The binder covered a surface of the target where a run of strand residues, with backbone groups open to hydrogen bonding, lay beside a largely nonpolar helical patch. The target was a TusA family sulfurtransferase from Magnetococcales, and the binder was a 126-residue nanobody (VHH).

Target sequence: MADAFLDITDAVCPMTFVRVKLQLECMSPGSRLTIRLNGGEPLENIPLSLQEEGLRIESLTADGACHRLVVIC

Starting nanobody: QVQLQESGGGLVQAGGSLRLSCAASGGTSSIFTMAWFRQAPGKAREFAAGIVIFNGETDYEDSVKGRFTISRDNAKNTMYLQMNSLKPEDTAVYYCAAGEKYEEDRIYDEDEYNYWGKGTQVTVSS

In silico complex, binder last:
């Protein structure tokens, strides 16, 4: 599976990060995961945590009241 | 929407220092990048320094590296540019800019930024 989309706006910590990690495990290297996430704690923590694990953050943008994060696996 | 207010500009002798401030207000929860651009007389506006909000990474134009330091106070939504060892060629209008998006390797690009201040003059004399 190349690129994927995951909406975690219906989840709260720690399930937000768990869902992201589970999705990434199913993806090929070089694939892009687009994540829709809430502001606040998820936005403050998820991009940084993924970067700390060695993943590349390609983009981070507003999406109405939510946000979009694109990660390269 | 987002409003940017620069302060701290002025006249300073070569070798001196200035600290610029940029206060951001309004809907700032979607600001992912901030930067300082500068425009010298008769020249195009160019990137000077930038900061990525979520990880604190900074980048600098080569001519200011080691002399300028960009920083941000997350609690106040205020960005700073500490300018040391100023030279006459640093004379310019300095603009604060803020972007609603972050794209990898694009922080120096004017098109990355959605909001701009009115600019503050920095003049460095002989």
């Amino acid at each position: 599976m190349a690129d994927a989309f995951l909406d975690i706006t219906d989840a709260v910590c720690p399930m937000t990060f768990v869902r992201v990690k589970l999705q990434l495990e199913c993806m090929s290297p070089g694939s892009r995961l687009t994540i829709r996430l809430n502001g606040g704690e998820p936005l403050e923590n998820i991009p940084l945590s993924l970067q700390e694990e060695g993943l590349r953050i390609e983009s981070l943008t507003a999406d109405g009241a939510c946000h979009r994060l694109v990660v390269i696996c | 929407q987002v409003q940017l207010q620069e302060s701290g500009g002025g006249l300073v002798q070569a070798g001196g220092s200035l600290r610029l401030s940029c206060a951001a207000s309004g809907g700032t929860s979607s600001i992912f990048t901030m930067a300082w651009f500068r425009q010298a007389p008769g020249k195009a506006r160019e990137f000077a320094a930038g900061i990525v909000i979520f990880n604190g990474e900074t980048d600098y134009e080569d001519s200011v590296k080691g002399r300028f330091t960009i920083s941000r106070d997350n609690a106040k939504n205020t960005m700073y540019l500490q300018m040391n060892s100023l030279k006459p060629e640093d004379t310019a209008v300095y603009y604060c800019a803020a972007g609603e998006k972050y794209e990898e390797d694009r922080i120096y690009d004017e098109d990355e930024y959605n909001y701009w201040g009115k600019g503050t003059q920095v003049t460095v004399s002989s």

All structures, and the effect of every change, were computed rather than measured. Numbering is sequential along each chain and follows no antibody scheme. Each variant was made from, and compared with, the best design so far, termed the parent.

In the starting model, the nanobody's Phe32 in CDR1 and Phe54 in CDR2 both met the target's Leu60, while Asn55 in CDR2 hydrogen-bonded to target Gln51. CDR3 followed the strand residues through its Lys101, Tyr102 and Glu104.

## Variant 1: F54I/E100Y

With F54I/E100Y, the binder's predicted hold on the target loosened greatly. In the parent, Phe54 rested against the target's Pro47, Ile57 and Leu60, whereas Glu100 in CDR3 only grazed the surface. The variant could not be placed reliably. A branched isoleucine may fit this patch less well than a flat ring, but the two changes were not separated.

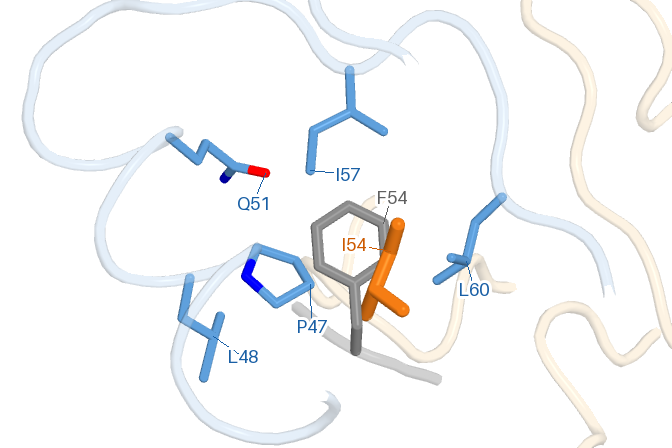
F54I near target Pro47, Ile57 and Leu60, with the old side chain in gray, the new one in orange and target residues in blue. Throughout, dashed lines are the polar contacts of just the one model drawn; only those that persist from model to model count as bonds in the text.

## Variant 2: F54K/Y102R

Engineering in F54K/Y102R gave the target a far looser predicted partner. The parent's Tyr102 lay against target Ile57, Ser59 and Leu60 and paired its backbone with that of Leu60. Exchanging both rings for cations left no dependable binding geometry, plausibly because charges are costly to bury against nonpolar side chains.

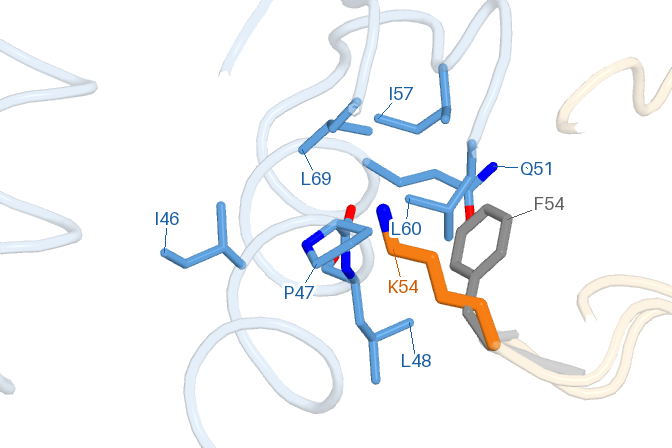
F54K laid onto the parent's pose, near target Pro47, Ile57 and Leu60.

## Variant 3: F54M

Predicted affinity for the target after F54M was reduced. Met54 still reached target Ile57 but lost Pro47 and Leu60, and new packing of binder Glu104 against target Arg56 did not compensate. Hydrophobicity alone seemed insufficient here: the breadth of the ring probably let it span the helix and strand.

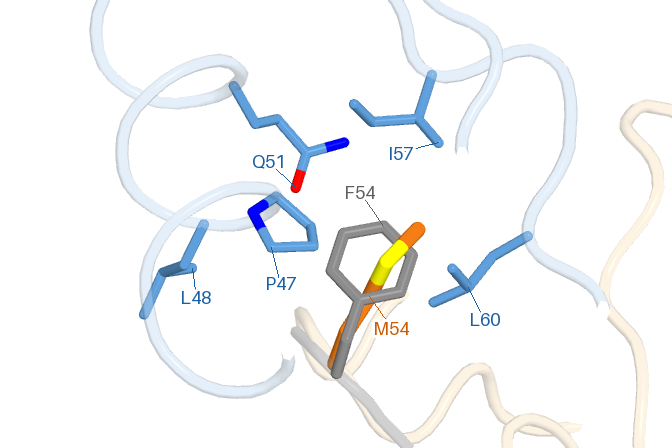
F54M beside target Pro47, Ile57 and Leu60.

## Variant 4: K101L/Y102N

With K101L/Y102N, the modelled hold weakened sharply. Lys101 had leaned on target Thr61, next to the surface covered by the binder's Tyr102, and the variant found no convincing position. A small, polar asparagine would be expected to cover less of the strand than tyrosine, although the leucine may also have contributed.

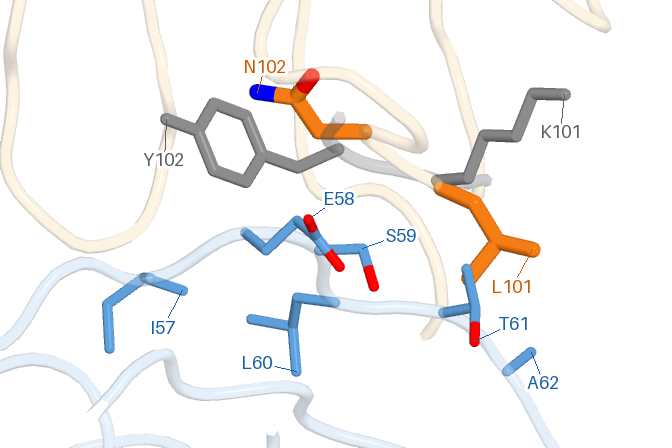
K101L/Y102N superimposed on the parent's pose, along target Ile57 to Ala62.

## Variant 5: S30G/Y102N

A binder carrying S30G/Y102N was predicted to be a much looser partner. No trustworthy complex emerged. Ser30 in CDR1 had only brushed target Ala62 and His67, so suspicion fell on the loss of tyrosine, shared with variant 4, though asparagine was not tested alone.

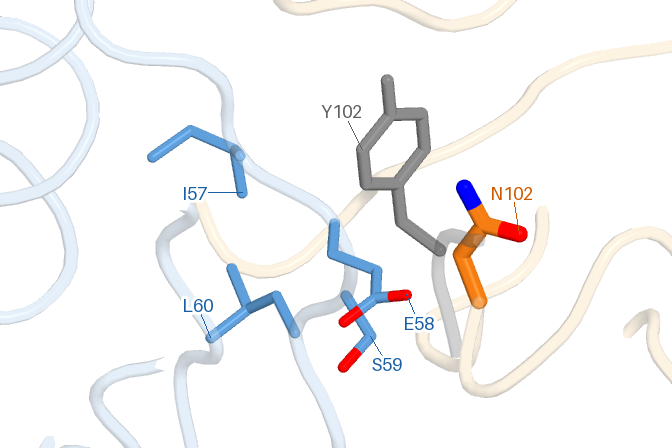
Y102N beside target Ile57, Glu58, Ser59 and Leu60.

## Variant 6: F32H

Computed affinity after F32H was greatly improved. His32 kept the phenylalanine's contacts with target Leu43, Leu60, Thr61 and His67 and added a hydrogen bond to His67. An imidazole, flat yet polar, appeared well suited to this mixed surface.

Elsewhere, binder Phe54 gained target Leu48, and binder Glu100 gained packing and a backbone hydrogen bond with target Ala62, while binder Tyr102 lost target Ile57. The benefit may therefore have included a small resettling of the interface. This variant became the parent.

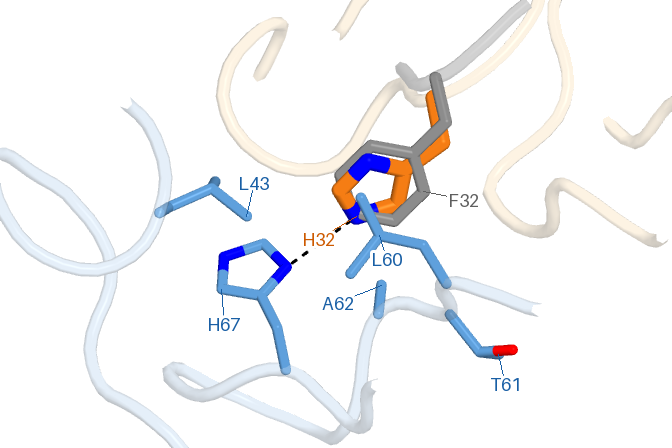
F32H among target Leu43, Leu60, Thr61, Ala62 and His67.

## Variant 7: H32Q/G99A

With H32Q/G99A, the predicted hold loosened. Gln32 touched only target Leu60 and made no bond to His67, while CDR3 position 99 had no stable contact before or after. Binder Glu100 stopped packing against target Ala62, and binder Tyr102 traded packing on target Leu60 for Ile57. Polarity without a ring may be inadequate at position 32, although alanine could also have altered the loop.

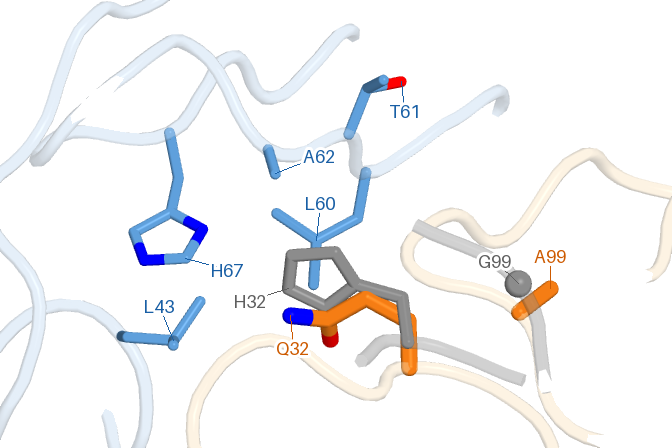
H32Q/G99A with target Leu43, Leu60, Thr61, Ala62 and His67.

## Variant 8: N114D

Introducing N114D left the binder an essentially unchanged partner in the prediction. Neither residue at this CDR3 position engaged the target consistently, which probably explained why the added charge mattered little. The change was not carried forward.

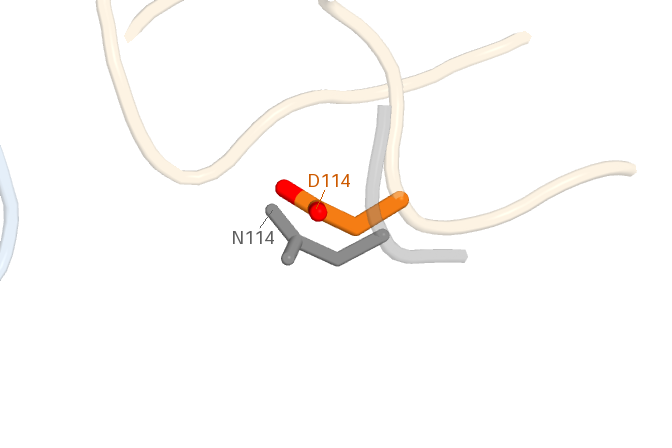
N114D, with no target residue near enough to be drawn.

## Variant 9: Y102R

Expected affinity after Y102R fell steeply. Tyr102 had covered target Ser59 and Leu60, and with arginine the complex could no longer be modelled with confidence. Arginine can in principle form the same backbone bond to Leu60, so this single change suggested that the side chain helped seat the loop.

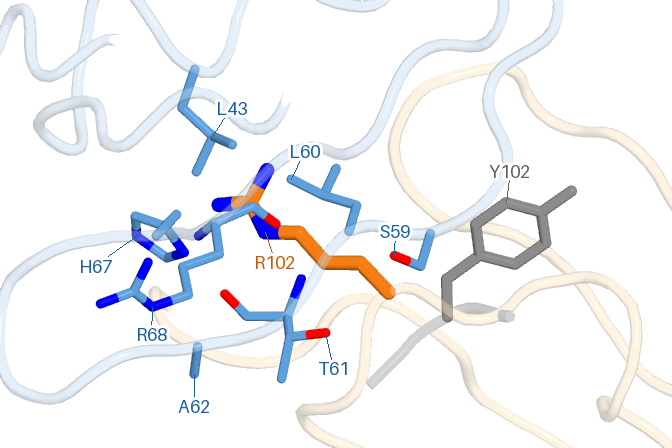
Y102R laid onto the parent's pose, near target Ser59, Leu60, Thr61 and His67.

## Variant 10: F54L

With F54L, the computed hold slackened severely. In this parent, Phe54 contacted target Pro47, Leu48, Gln51, Ile57 and Leu60, whereas the leucine variant had no well-defined placement. As with methionine, a nonpolar substitute fell short, pointing to a need for the ring's size and shape.

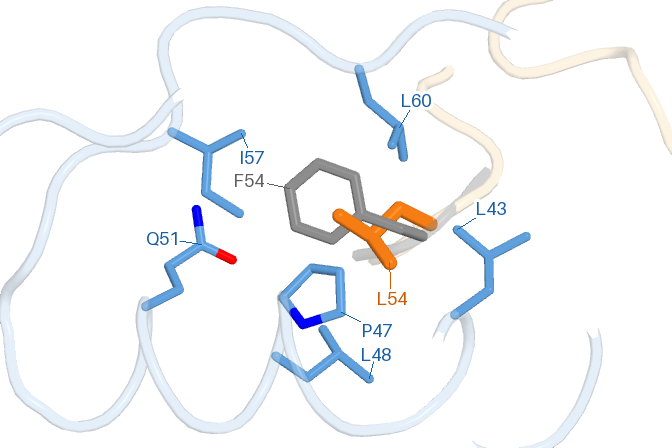
F54L among target Pro47, Leu48, Gln51, Ile57 and Leu60.

## Variant 11: K101R/Y102I

Once K101R/Y102I was built in, the target was predicted to find the binder a looser partner. Arg101 still met target Thr61, and Ile102 retained both packing and backbone pairing with target Leu60. However, Ile102 missed target Ser59, and binder Glu100 lost its packing on target Ala62. Isoleucine seemed to replace tyrosine only in part, though the arginine's share was unknown.

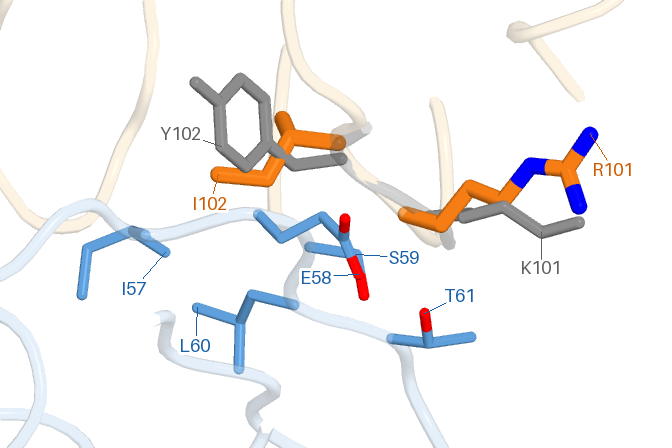
K101R/Y102I along target Ile57 to Thr61.

## Variant 12: F54I/E100A

Modelled affinity after F54I/E100A was greatly reduced. The binder's position became too uncertain to assign contacts. Alanine could in principle have kept the backbone bond from Glu100 to target Ala62, making removal of the Phe54 ring the likelier cause, in line with the single changes at that site.

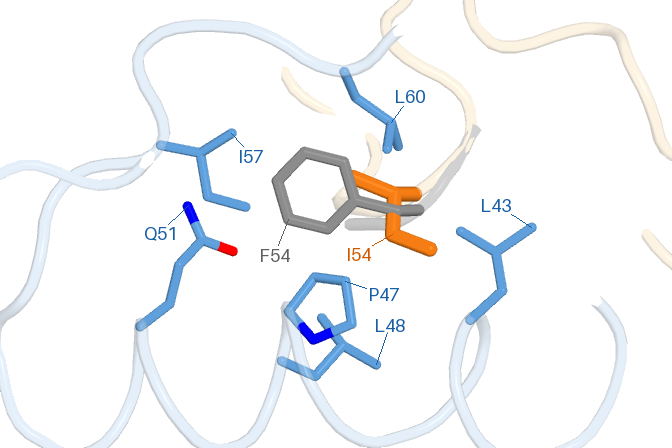
F54I near target Pro47, Leu48, Gln51, Ile57 and Leu60.

## Variant 13: S30D/Y102N

With S30D/Y102N, the predicted grip became far weaker. No reliable arrangement was obtained. Aspartate added a charge at the rim, near target Ala62 and His67, but Y102N had now fared similarly with three different companions, implicating the loss of cover over target Ser59 and Leu60.

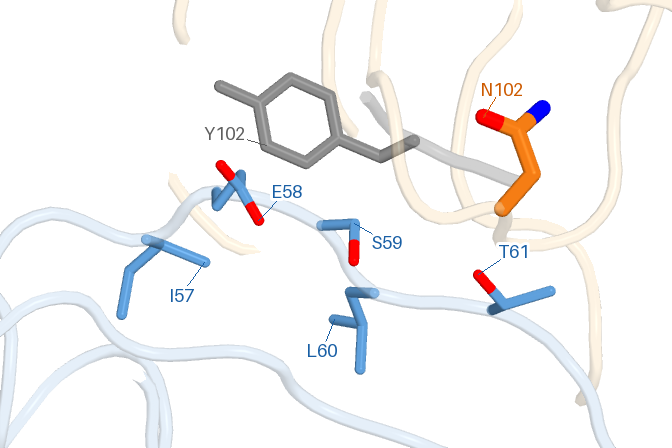
Y102N overlaid on the parent's pose, along target Ile57 to Thr61.

## Variant 14: Y102K

Engineering in Y102K made the binder a much looser modelled partner. The tyrosine's contacts with target Ser59 and Leu60 gave way to an unresolved interface. Lysine thus echoed arginine, suggesting that a flexible cation was a poor match for this stretch of strand.

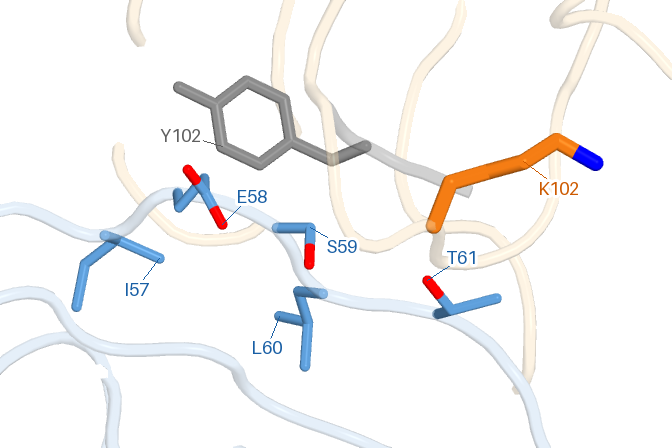
Y102K laid onto the parent's pose, beside target Ile57 to Thr61.

## Variant 15: E100I/D105G

Predicted affinity after E100I/D105G was improved. Ile100 kept the backbone pairing with target Ala62, no longer packed against it, and gained a backbone hydrogen bond to target Thr61. CDR3 position 105 made no persistent contact in either form.

Beta-branched isoleucine favors an extended backbone and may have aligned the loop with the strand, while glycine may have eased a turn. The pair also removed two negative charges, and neither change could be credited alone. Both joined His32 in the new parent.

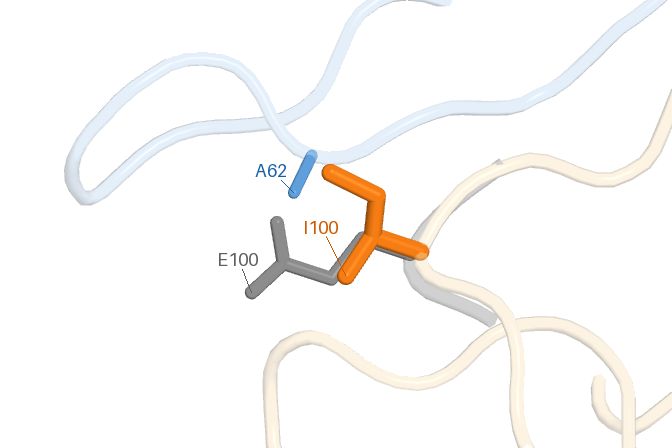
E100I beside target Ala62.

## Variant 16: H32I/Y102K

With H32I/Y102K, the binder's expected hold loosened drastically. No credible binding mode remained. Isoleucine could not reproduce the side-chain hydrogen bond from His32 to target His67, but Y102K alone had been very damaging in the previous parent, so the cost at position 32 could not be judged.

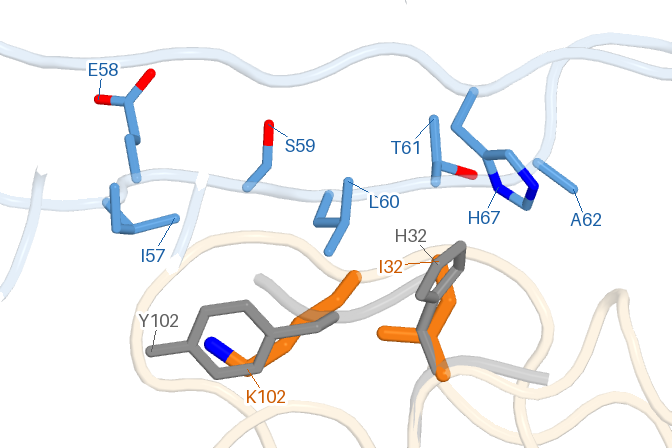
H32I/Y102K superimposed on the parent's pose, near target Ser59, Leu60, Thr61 and His67.

## Variant 17: I100M/E104Q

Introducing I100M/E104Q gave the target a looser predicted partner. Met100 kept the backbone bond with target Ala62 but lost that to Thr61. Gln104 preserved packing and backbone pairing with target Glu58 but, being neutral, gave up the salt bridge that Glu104 had formed with target Arg56. Either loss could have accounted for the decline.

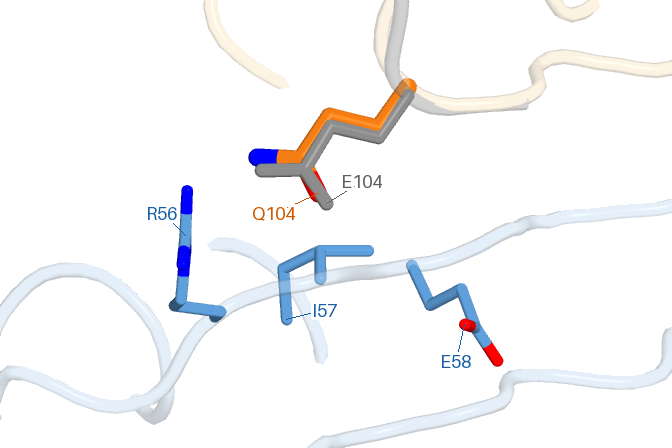
E104Q beside target Arg56, Ile57 and Glu58.

## Variant 18: F54D/E104T

Computed affinity after F54D/E104T was much reduced. The variant could not be positioned with any certainty. It put a carboxylate where the ring had met the nonpolar patch and removed the one paired with target Arg56, and both changes were probably unfavorable.

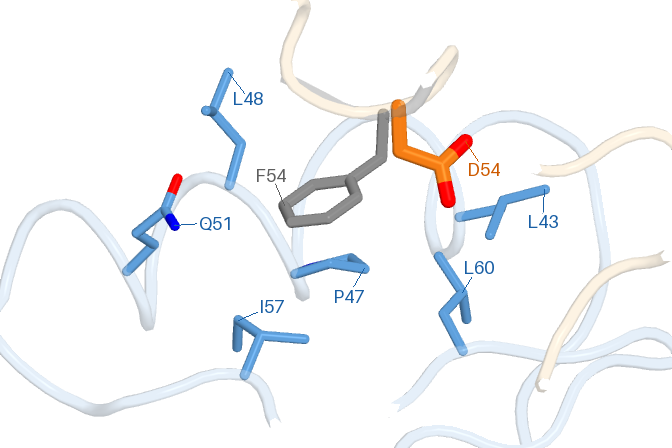
F54D overlaid on the parent's pose, near target Pro47, Leu48, Ile57 and Leu60.

## Variant 19: E104D

With E104D, the predicted hold was about the same. Asp104 retained the salt bridge to target Arg56, along with packing and backbone pairing at Glu58. Charge appeared to matter more than side-chain length, and the parent was kept.

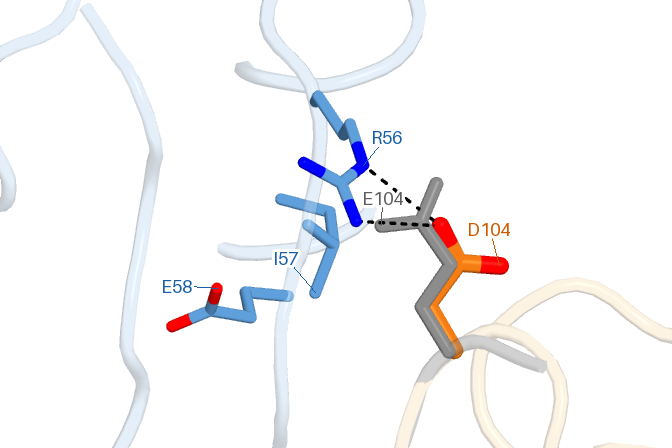
E104D beside target Arg56, Ile57 and Glu58.

## The resulting design

The best design was variant 15, carrying F32H/E100I/D105G. Its interface was modelled with confidence, and its predicted binding was far better than that of the starting nanobody.

Final sequence: QVQLQESGGGLVQAGGSLRLSCAASGGTSSIHTMAWFRQAPGKAREFAAGIVIFNGETDYEDSVKGRFTISRDNAKNTMYLQMNSLKPEDTAVYYCAAGIKYEEGRIYDEDEYNYWGKGTQVTVSS

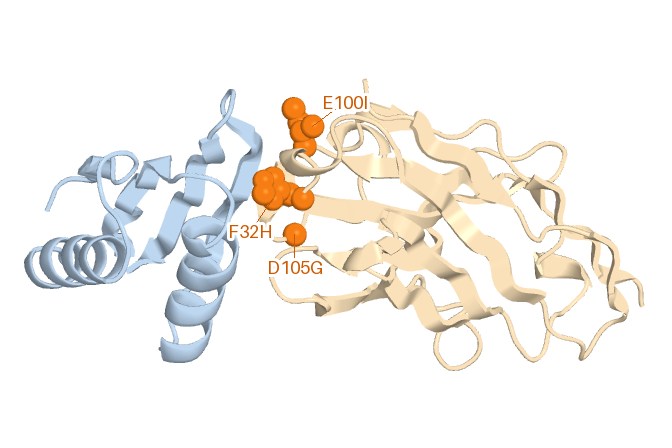
The whole final complex, with the target in pale blue, the binder in pale orange and side chains that differ from the start as orange spheres.

## What the predictions favored

The predictions favored three binder rings gathered around the target's Leu60. At position 32, histidine did best, combining flat packing with a hydrogen bond to target His67. Position 54 called for phenylalanine across the helix and strand, with even methionine and leucine falling short. Position 102 called for tyrosine over target Ser59 and Leu60.

They also favored a CDR3 whose backbone paired with target Ala62, Leu60 and Glu58 through binder positions 100, 102 and 104. Ile100 and Gly105 helped as a pair, and either glutamate or aspartate at 104 served to meet target Arg56. Binder Asn55 and Lys101 added contacts with target Gln51 and Thr61, respectively, but their individual worth was not tested.

The changes to avoid, by these predictions, were aliphatic replacements for Phe54 and cations in place of Tyr102. On the weaker evidence of paired changes, so were a charge at 54, asparagine at 102, loss of the ring at 32 and loss of the acid at 104.